# Nanobody mutants against a Ceratopteris richardii Bet v I/Major latex protein domain-containing protein

Target sequence: MALSMTVAIELKVPAEILWETIKTPEIVPKVMPDYVAACEFIEGDGSAGSLRLMKFGPAAAHFVTFSKERIEMVDDAAQKLAYSVIEGELLNHFKSYRVFLEVAKAEDQNGCVVNWALEYEPVDPNMPPPEISKEGAVGTFKAIEAYLLASSLQG

Starting nanobody, numbered sequentially along the chain: QVQLVESGGGSVQAGGSLRLSCAASGSISSLYAMAWFRQAPGKGREGVAVIDYKKNYADAVKGRFTISQDNAKNTLYLQMNSLKPEDTAMYYCAAIPKEGLYLGFADFSKLNYWGQGTQVTVSS

Co-folded model of the target and the binder:
Amino acid sequence: MALSMTVAIELKVPAEILWETIKTPEIVPKVMPDYVAACEFIEGDGSAGSLRLMKFGPAAAHFVTFSKERIEMVDDAAQKLAYSVIEGELLNHFKSYRVFLEVAKAEDQNGCVVNWALEYEPVDPNMPPPEISKEGAVGTFKAIEAYLLASSLQG
Amino acid sequence: QVQLVESGGGSVQAGGSLRLSCAASGSISSLYAMAWFRQAPGKGREGVAVIDYKKNYADAVKGRFTISQDNAKNTLYLQMNSLKPEDTAMYYCAAIPKEGLYLGFADFSKLNYWGQGTQVTVSS
């Protein structure tokens, strides 16, 4: 039976700028090089059906080396994206692991809200909710925000 | 409240052995994996070995290090053989929620328990 968790992440960058940034997976190793050494599409161009390879960096507890993720949906008009992990050490603990993202405009039109959701099925039915997944998502989007704000000041 | 206390660090010459111990002061949920991490000067903390469903090791230590656990004594061990100068680091015992261990974000969680560390120095 699939379980879920969600978090809303408030950022101080415009929604369309964030959306275009996160569609390019190379942003992740740029902003978190200690945790992600590389992230690139190895099949497709980022549309639905594409496969991306994430290689983990030195801070990512050297028990995990890579993750392969299938892009399931990209809706540019709604600024929604979904993907699932189909290969990697994470699947030692999860029978399924699927992420959903929506980038919504904040009431302050200078910002956005990232609505992150995880659907998952644990290998161990007694596993507590995977809070570290949520913490990782928050940390990643905050790093992207910092990068974008710094780039705006320079430009 | 759980406290983790490491011991067994020290100085050895390359090729030598050390055995690290980590004593836990309370019960740790079976939903936590026990692990060893290390941090060399000027580098980030990196995972070394974990006991969860299986034993897992960083590539750099496979075949040389052995993680083990004595539940009766509530103690985690790291047997380190064939030590190299590259193994020089502060070694930390940790209890990490199992679901976080393979997500690559082990250092992010406030749910983790960390020891204070024990220094291992390997000279040429």
């Amino acid at each position: 039976m699939a379980l879920s968790m969600t978090v809303a992440i408030e950022l101080k960058v415009p929604a369309e700028i964030l959306w275009e940034t996160i569609k390019t997976p190379e942003i992740v190793p740029k902003v978190m090089p200690d945790y992600v050494a590389a992230c690139e599409f190895i099949e497709g161009d980022g549309s639905a059906g594409s496969l991306r390879l994430m290689k983990f960096g030195p801070a990512a507890a050297h028990f995990v080396t890579f993750s392969k993720e299938r892009i399931e949906m990209v809706d540019d008009a709604a600024q929604k994206l979904a993907y699932s992990v189909i290969e990697g050490e994470l699947l030692n603990h999860f029978k399924s692991y699927r992420v959903f993202l929506e980038v919504a405009k904040a009431e302050d039109q200078n910002g956005c809200v990232v609505n992150w959701a995880l659907e998952y099925e644990p290998v161990d039915p007694n596993m507590p909710p995977p809070e570290i997944s949520k913490e990782g998502a928050v940390g990643t989007f905050k790093a992207i925000e910092a990068y974008l704000l710094a780039s705006s000041l320079q430009g | 409240q759980v406290q983790l206390v490491e011991s067994g660090g020290g100085s050895v010459q390359a090729g030598g052995s050390l055995r690290l111990s980590c004593a836990a002061s309370g019960s740790i949920s079976s939903l936590y994996a026990m692990a060893w991490f290390r941090q060399a000067p000027g580098k980030g903390r990196e995972g070394v070995a974990v006991i969860d469903y299986k034993k897992n090791y960083a590539d750099a230590v496979k075949g040389r290090f052995t993680i083990s656990q004595d539940n009766a004594k509530n103690t985690l061990y790291l047997q380190m053989n064939s030590l190299k100068p590259e193994d020089t680091a502060m070694y930390y015992c940790a209890a990490i929620p199992k679901e976080g261990l393979y997500l690559g974000f082990a250092d992010f969680s406030k749910l983790n328990y960390w020891g204070q560390g024990t220094q291992v120095t390997v000279s040429s």

Every structure here was computed, and every effect came from comparing predicted interfaces rather than from measurement.

## CDR3 and the target's proline-rich loop

The first mutant changed E to S at position 99 and D to I at position 107, both in CDR3, and its predicted binding improved greatly over the starting design. E99 had rested on target P130 and I132, whereas S99 met M127 and P130. A small neutral side chain may have suited this nonpolar stretch better than a charged one. D107 had only grazed target Y35, and I107 made no lasting contact. Binder L31 also gained target M127, binder D52 and K98 settled against target H93, and binder L101 left target F63. Both mutations were carried forward as the reference, the design against which mutants were judged.

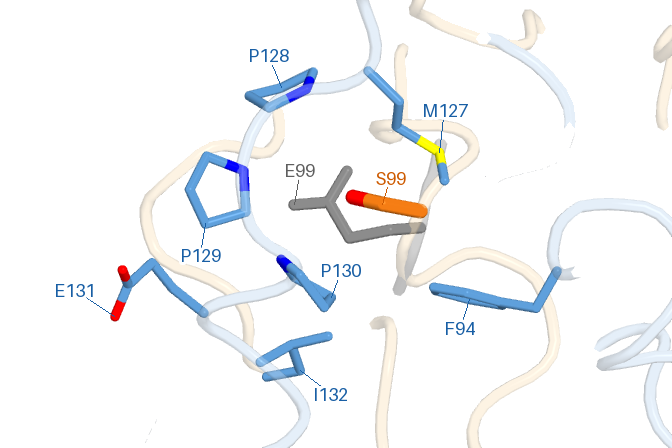
E to S at position 99 near target M127, P130 and I132, with the old side chain gray, the new one orange and target residues blue. The close-ups each come from a single predicted structure, whose polar contacts are dashed; the description keeps to bonds found in a majority of the models.

Changing D to K at position 52 in CDR2 and S to R at position 99 made the binder much worse in prediction. No reliable pose emerged. In the reference, D52 hydrogen-bonded to target H93 and S99 fitted against M127 and P130, so long, positive side chains may have crowded either site.

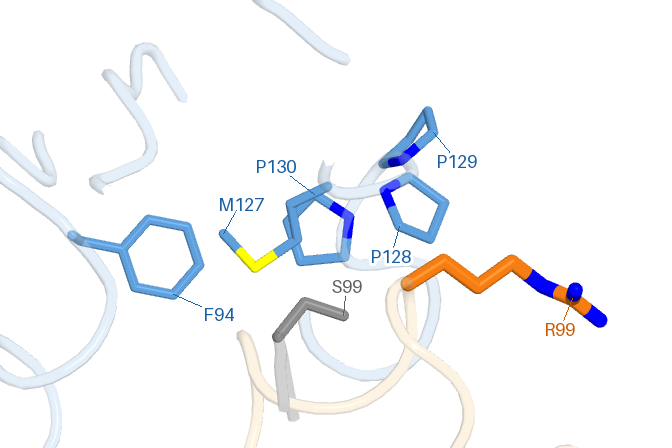
S to R at position 99, overlaid on the reference pose beside target M127 to P130.

## CDR2 and position 104

When introduced into CDR2, Y to S at position 53 and N to W at position 56 severely impaired predicted binding. Y53 had packed against and hydrogen-bonded to target N92, while N56 only brushed F63. Serine may have been too short or tryptophan too bulky, but the mutant's placement was too uncertain to tell.

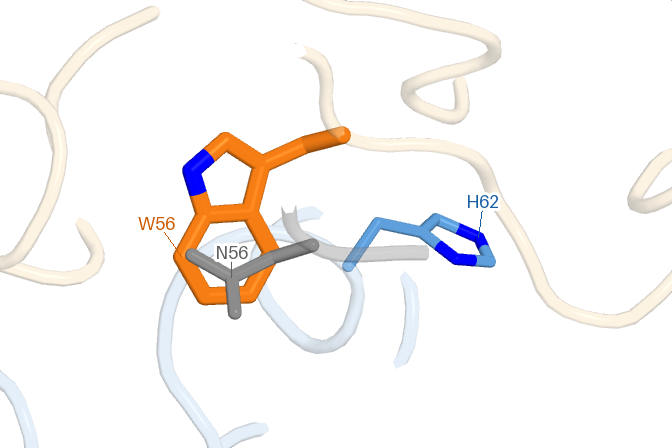
N to W at position 56, with target H62.

With D to P at position 52 and G to S at position 104 in place, the binder was predicted to fall far below the reference. S104, in CDR3, reached target F56, which glycine had hardly touched. However, P52 lost the hold on target H93, binder Y53 let go of target N92, and binder F37 left target F63. Proline may have distorted CDR2, though its effect was not isolated.

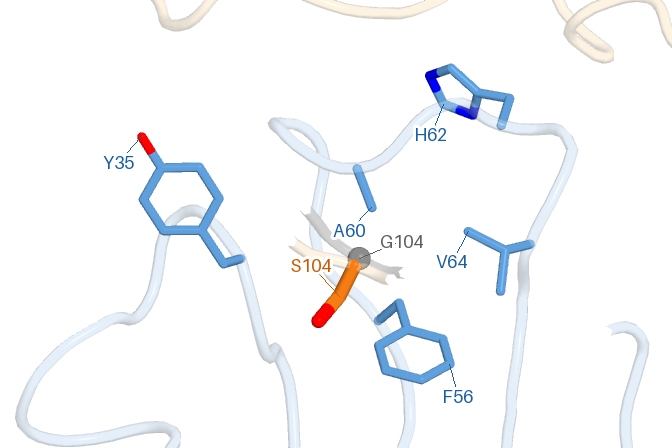
G to S at position 104 among target Y35, F56, A60 and V64.

The mutant with Y to N at position 53 and G to F at position 104 performed about on par with the reference in prediction. F104 filled a hydrophobic site formed by target M32, Y35, V36 and F56, and binder F105 gained target S133. Meanwhile, N53 lost target N92, and binder D52 stopped packing on target H93. Gains and losses may have cancelled, and the reference was kept.

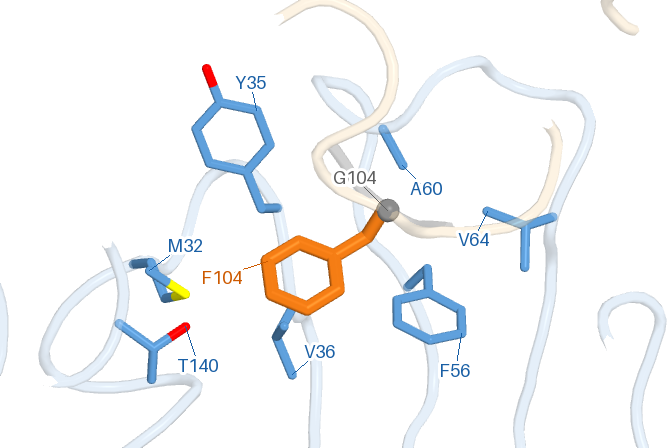
G to F at position 104 among target M32, Y35, V36 and F56.

G to L at position 100 with G to A at position 104 gave far weaker predicted binding than the reference. These CDR3 glycines had lain lightly against target I132 and the area around F56, respectively. The mutant had no dependable pose. Since position 104 had accommodated phenylalanine, crowding or lost flexibility at position 100 seemed the likelier cause.

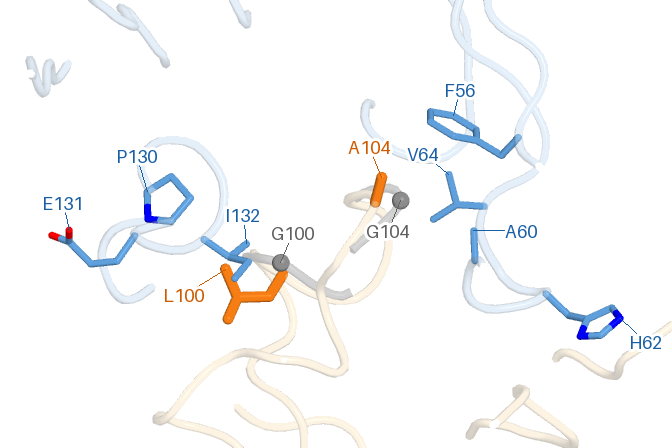
G to L at position 100 and G to A at position 104, with target I132, F56 and V64.

## The aromatic residues of CDR3 and their surroundings

Three mutations came together: Y to R at position 102, F to M at position 105 and F to W at position 108. They sharply reduced predicted binding and left the pose unresolved. Y102 had spanned target F63, V64, E89, N92 and H93, F105 had covered I132 and G136, and F108 had leaned on Y35. Two flat rings became flexible chains and a third grew, which probably spoiled the fit.

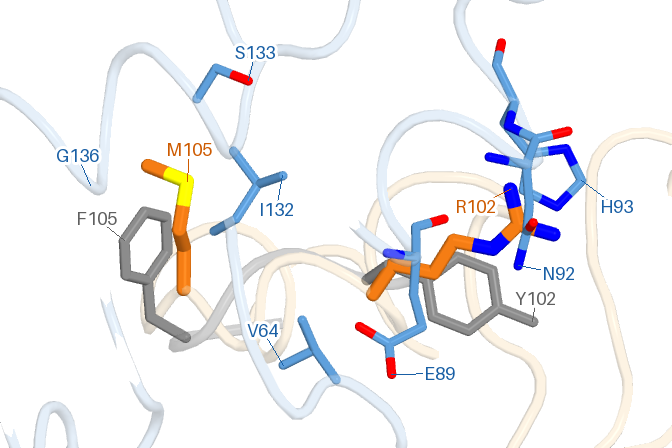
Y to R at position 102 and F to M at position 105, overlaid on the reference pose with target E89, H93, I132 and G136.

L to S at position 31 in CDR1, with Y to W at position 102, made the modelled binder much worse. L31 had lain along target N126, M127 and P128, but the shorter S31 retained only P128. W102 kept most of tyrosine's partners, traded target N92 for L90 and hydrogen-bonded to H93. Reduced CDR1 packing may have contributed, but the contacts did not explain so large a drop.

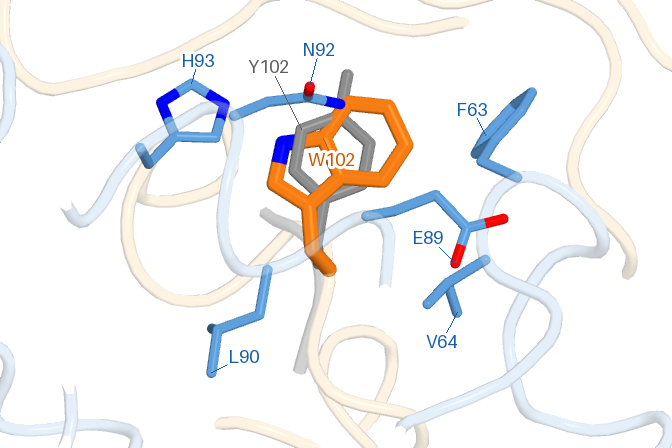
Y to W at position 102 among target F63, E89, L90, N92 and H93.

Introducing Y to N at position 53, S to D at position 99 and I to L at position 107 strongly impaired predicted binding. No trustworthy pose was found. N53 again removed the ring that met target N92, and position 107 had lacked a stable partner. D99 restored a negative charge beside target M127 and P130, plausibly a poor match for their nonpolar side chains.

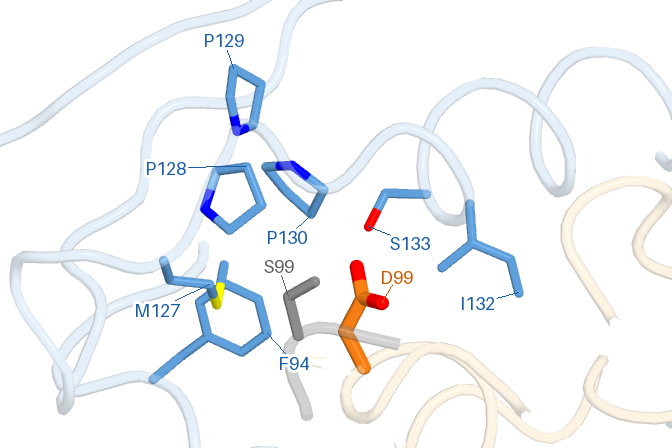
S to D at position 99 beside target M127 to P130.

With F to N at position 105 and S to L at position 109, the binder was predicted to underperform the reference by a wide margin. Both CDR3 residues had packed against target I132, with F105 also covering G136. The mutant could not be placed reliably. Polar asparagine may have covered this helix face poorly, or leucine may have lacked room.

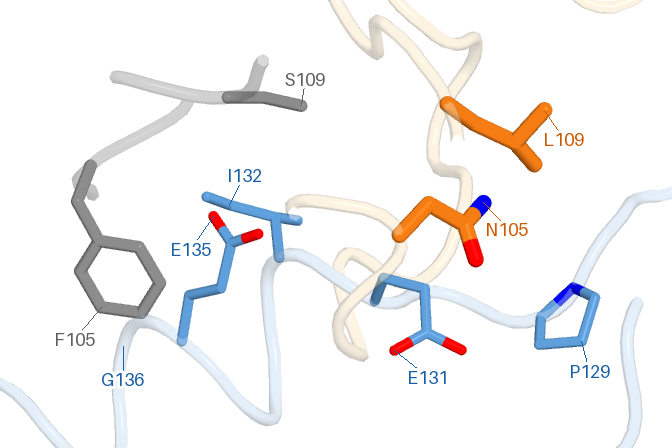
F to N at position 105 and S to L at position 109, overlaid on the reference pose near target I132, E135 and G136.

The mutant with A to G at position 58 in CDR2 and Y to F at position 102 performed worse than the reference in prediction. F102 kept all of tyrosine's target partners, and G58 skimmed target H62, where alanine had made no regular contact. The contacts left the decline unexplained, although the missing hydroxyl or a looser CDR2 could have mattered.

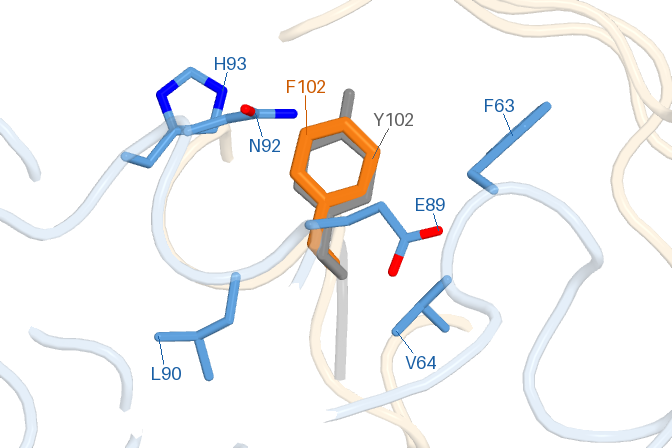
Y to F at position 102 among target F63, V64, E89, N92 and H93.

## The center of CDR3 and the flanking loops

L to N at position 31, N to Y at position 56 and G to R at position 104 together gave stronger predicted binding than the reference. R104 packed against target M32, V36 and F56 and hydrogen-bonded to T140. Arginine seemed well suited here, with a long nonpolar stem and a polar tip. Y56 added a hydrogen bond to target N92, while N31 kept only P128. This mutant became the reference.

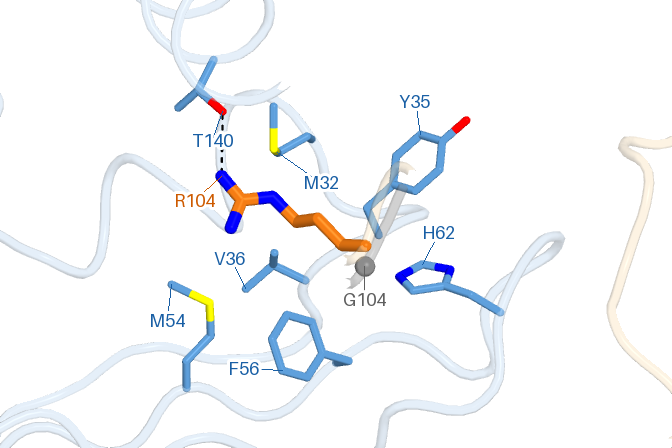
G to R at position 104 among target M32, V36, F56 and T140.

Changing N to T at position 31 and Y to S at position 102 greatly reduced predicted binding, with no convincing pose. N31 had touched only target P128, whereas Y102 had stretched from F63 and V64 to the helix bearing E89, L90, N92 and H93. Losing that broad ring was probably the greater cost.

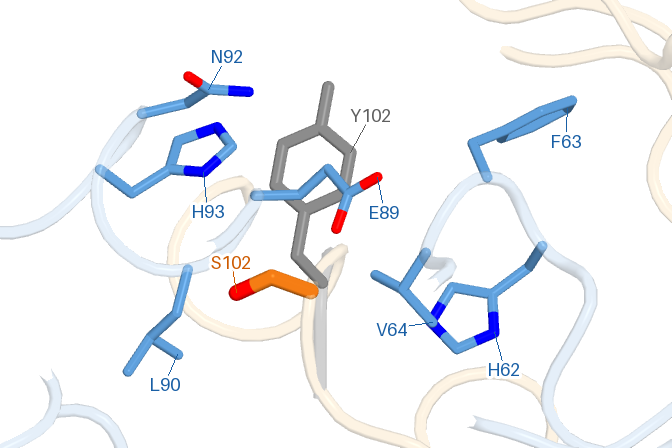
Y to S at position 102 among target F63, V64, E89, L90, N92 and H93.

L to F at position 103 with R to G at position 104 made the binder far worse in prediction. F103 kept leucine's contacts with target L90, I132 and S133 and added F94 and Y97. G104 gave up arginine's packing and its hydrogen bond to T140. The extra contacts at position 103 apparently failed to compensate, and the larger ring may itself have fitted poorly.

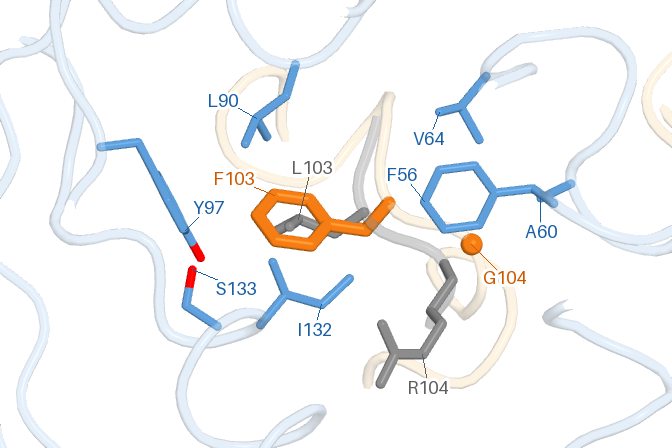
L to F at position 103 and R to G at position 104, with target F56, L90, Y97 and I132.

When combined, Y to R at position 102, L to Q at position 103 and R to N at position 104 badly impaired predicted binding. The pose was uncertain. The mutations removed the ring by target H93, put a polar group where leucine had met L90 and I132, and shortened the side chain that had reached T140. Any of these could have contributed.

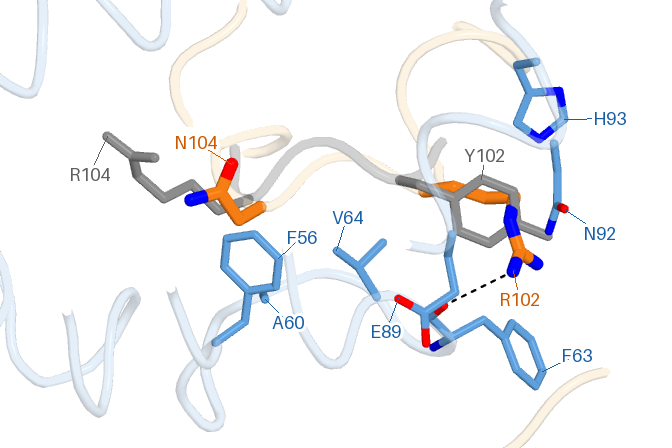
Y to R at position 102 and R to N at position 104, with target F56, F63, E89 and H93.

With L to M at position 103 and F to L at position 105, the binder was predicted to underperform the reference. M103 additionally reached target F94 and Y97, but L105 lost I132 while keeping M32, Y35 and G136. Binder L111 gained target E131, and binder Y56 lost its hydrogen bond to target N92. Again, extra contacts at position 103 came without an overall gain.

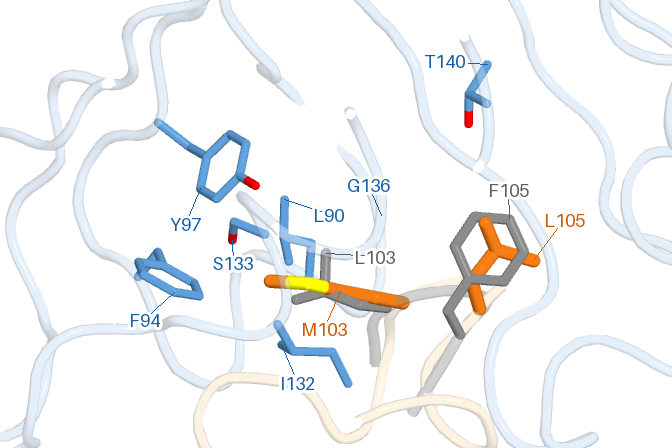
L to M at position 103 and F to L at position 105, with target F94, Y97, I132 and G136.

The mutant with N to L at position 31 and Y to N at position 56 performed better than the reference in prediction. L31 extended beyond target P128 to D124, N126 and M127, and binder S99 gained a hydrogen bond to the backbone of target P128. This closer fit apparently outweighed the loss of binder Y56's bond to target N92 and binder R104's contact with target M32. Both reversions were kept, leaving R104 as the only difference from the first mutant and so isolating its predicted benefit.

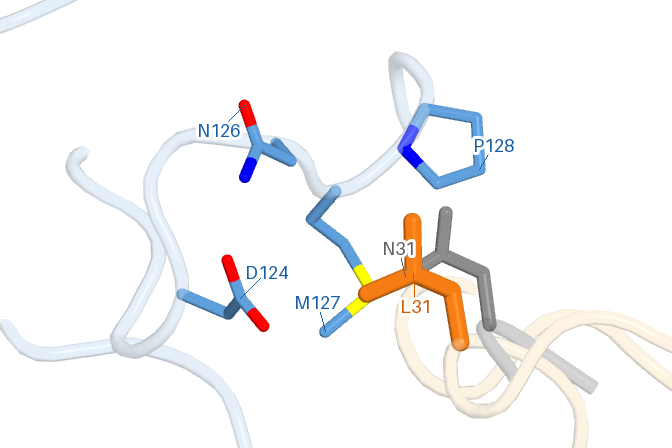
N to L at position 31 beside target D124, N126, M127 and P128.

## The whole interface

That last mutant was the best overall, predicted to bind far better than the starting design, with a confidently modelled interface. It carried E to S at position 99, G to R at position 104 and D to I at position 107.

Final sequence: QVQLVESGGGSVQAGGSLRLSCAASGSISSLYAMAWFRQAPGKGREGVAVIDYKKNYADAVKGRFTISQDNAKNTLYLQMNSLKPEDTAMYYCAAIPKSGLYLRFAIFSKLNYWGQGTQVTVSS

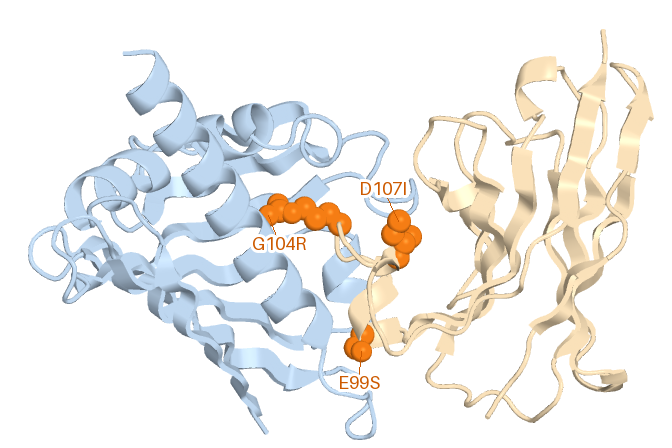
The final complex, with the target pale blue, the binder pale orange and side chains differing from the start as orange spheres.

The predictions favored an interface centered on CDR3: tyrosine at 102 between target F63 and H93, leucine at 103 against L90 and I132, arginine at 104 reaching past F56 to T140, and phenylalanine at 105 over G136. Along the target's proline-rich loop, they favored hydrophobic leucine at binder position 31 and small, neutral serine at 99. Binder D52 and Y53 supported the interface at target H93 and N92.

They disfavored mutants that placed charge at 99, bulk at 100 or polar side chains at 103 and 105, or that replaced D52 or Y102. Because these mutations came in combinations, each individual preference remained an inference.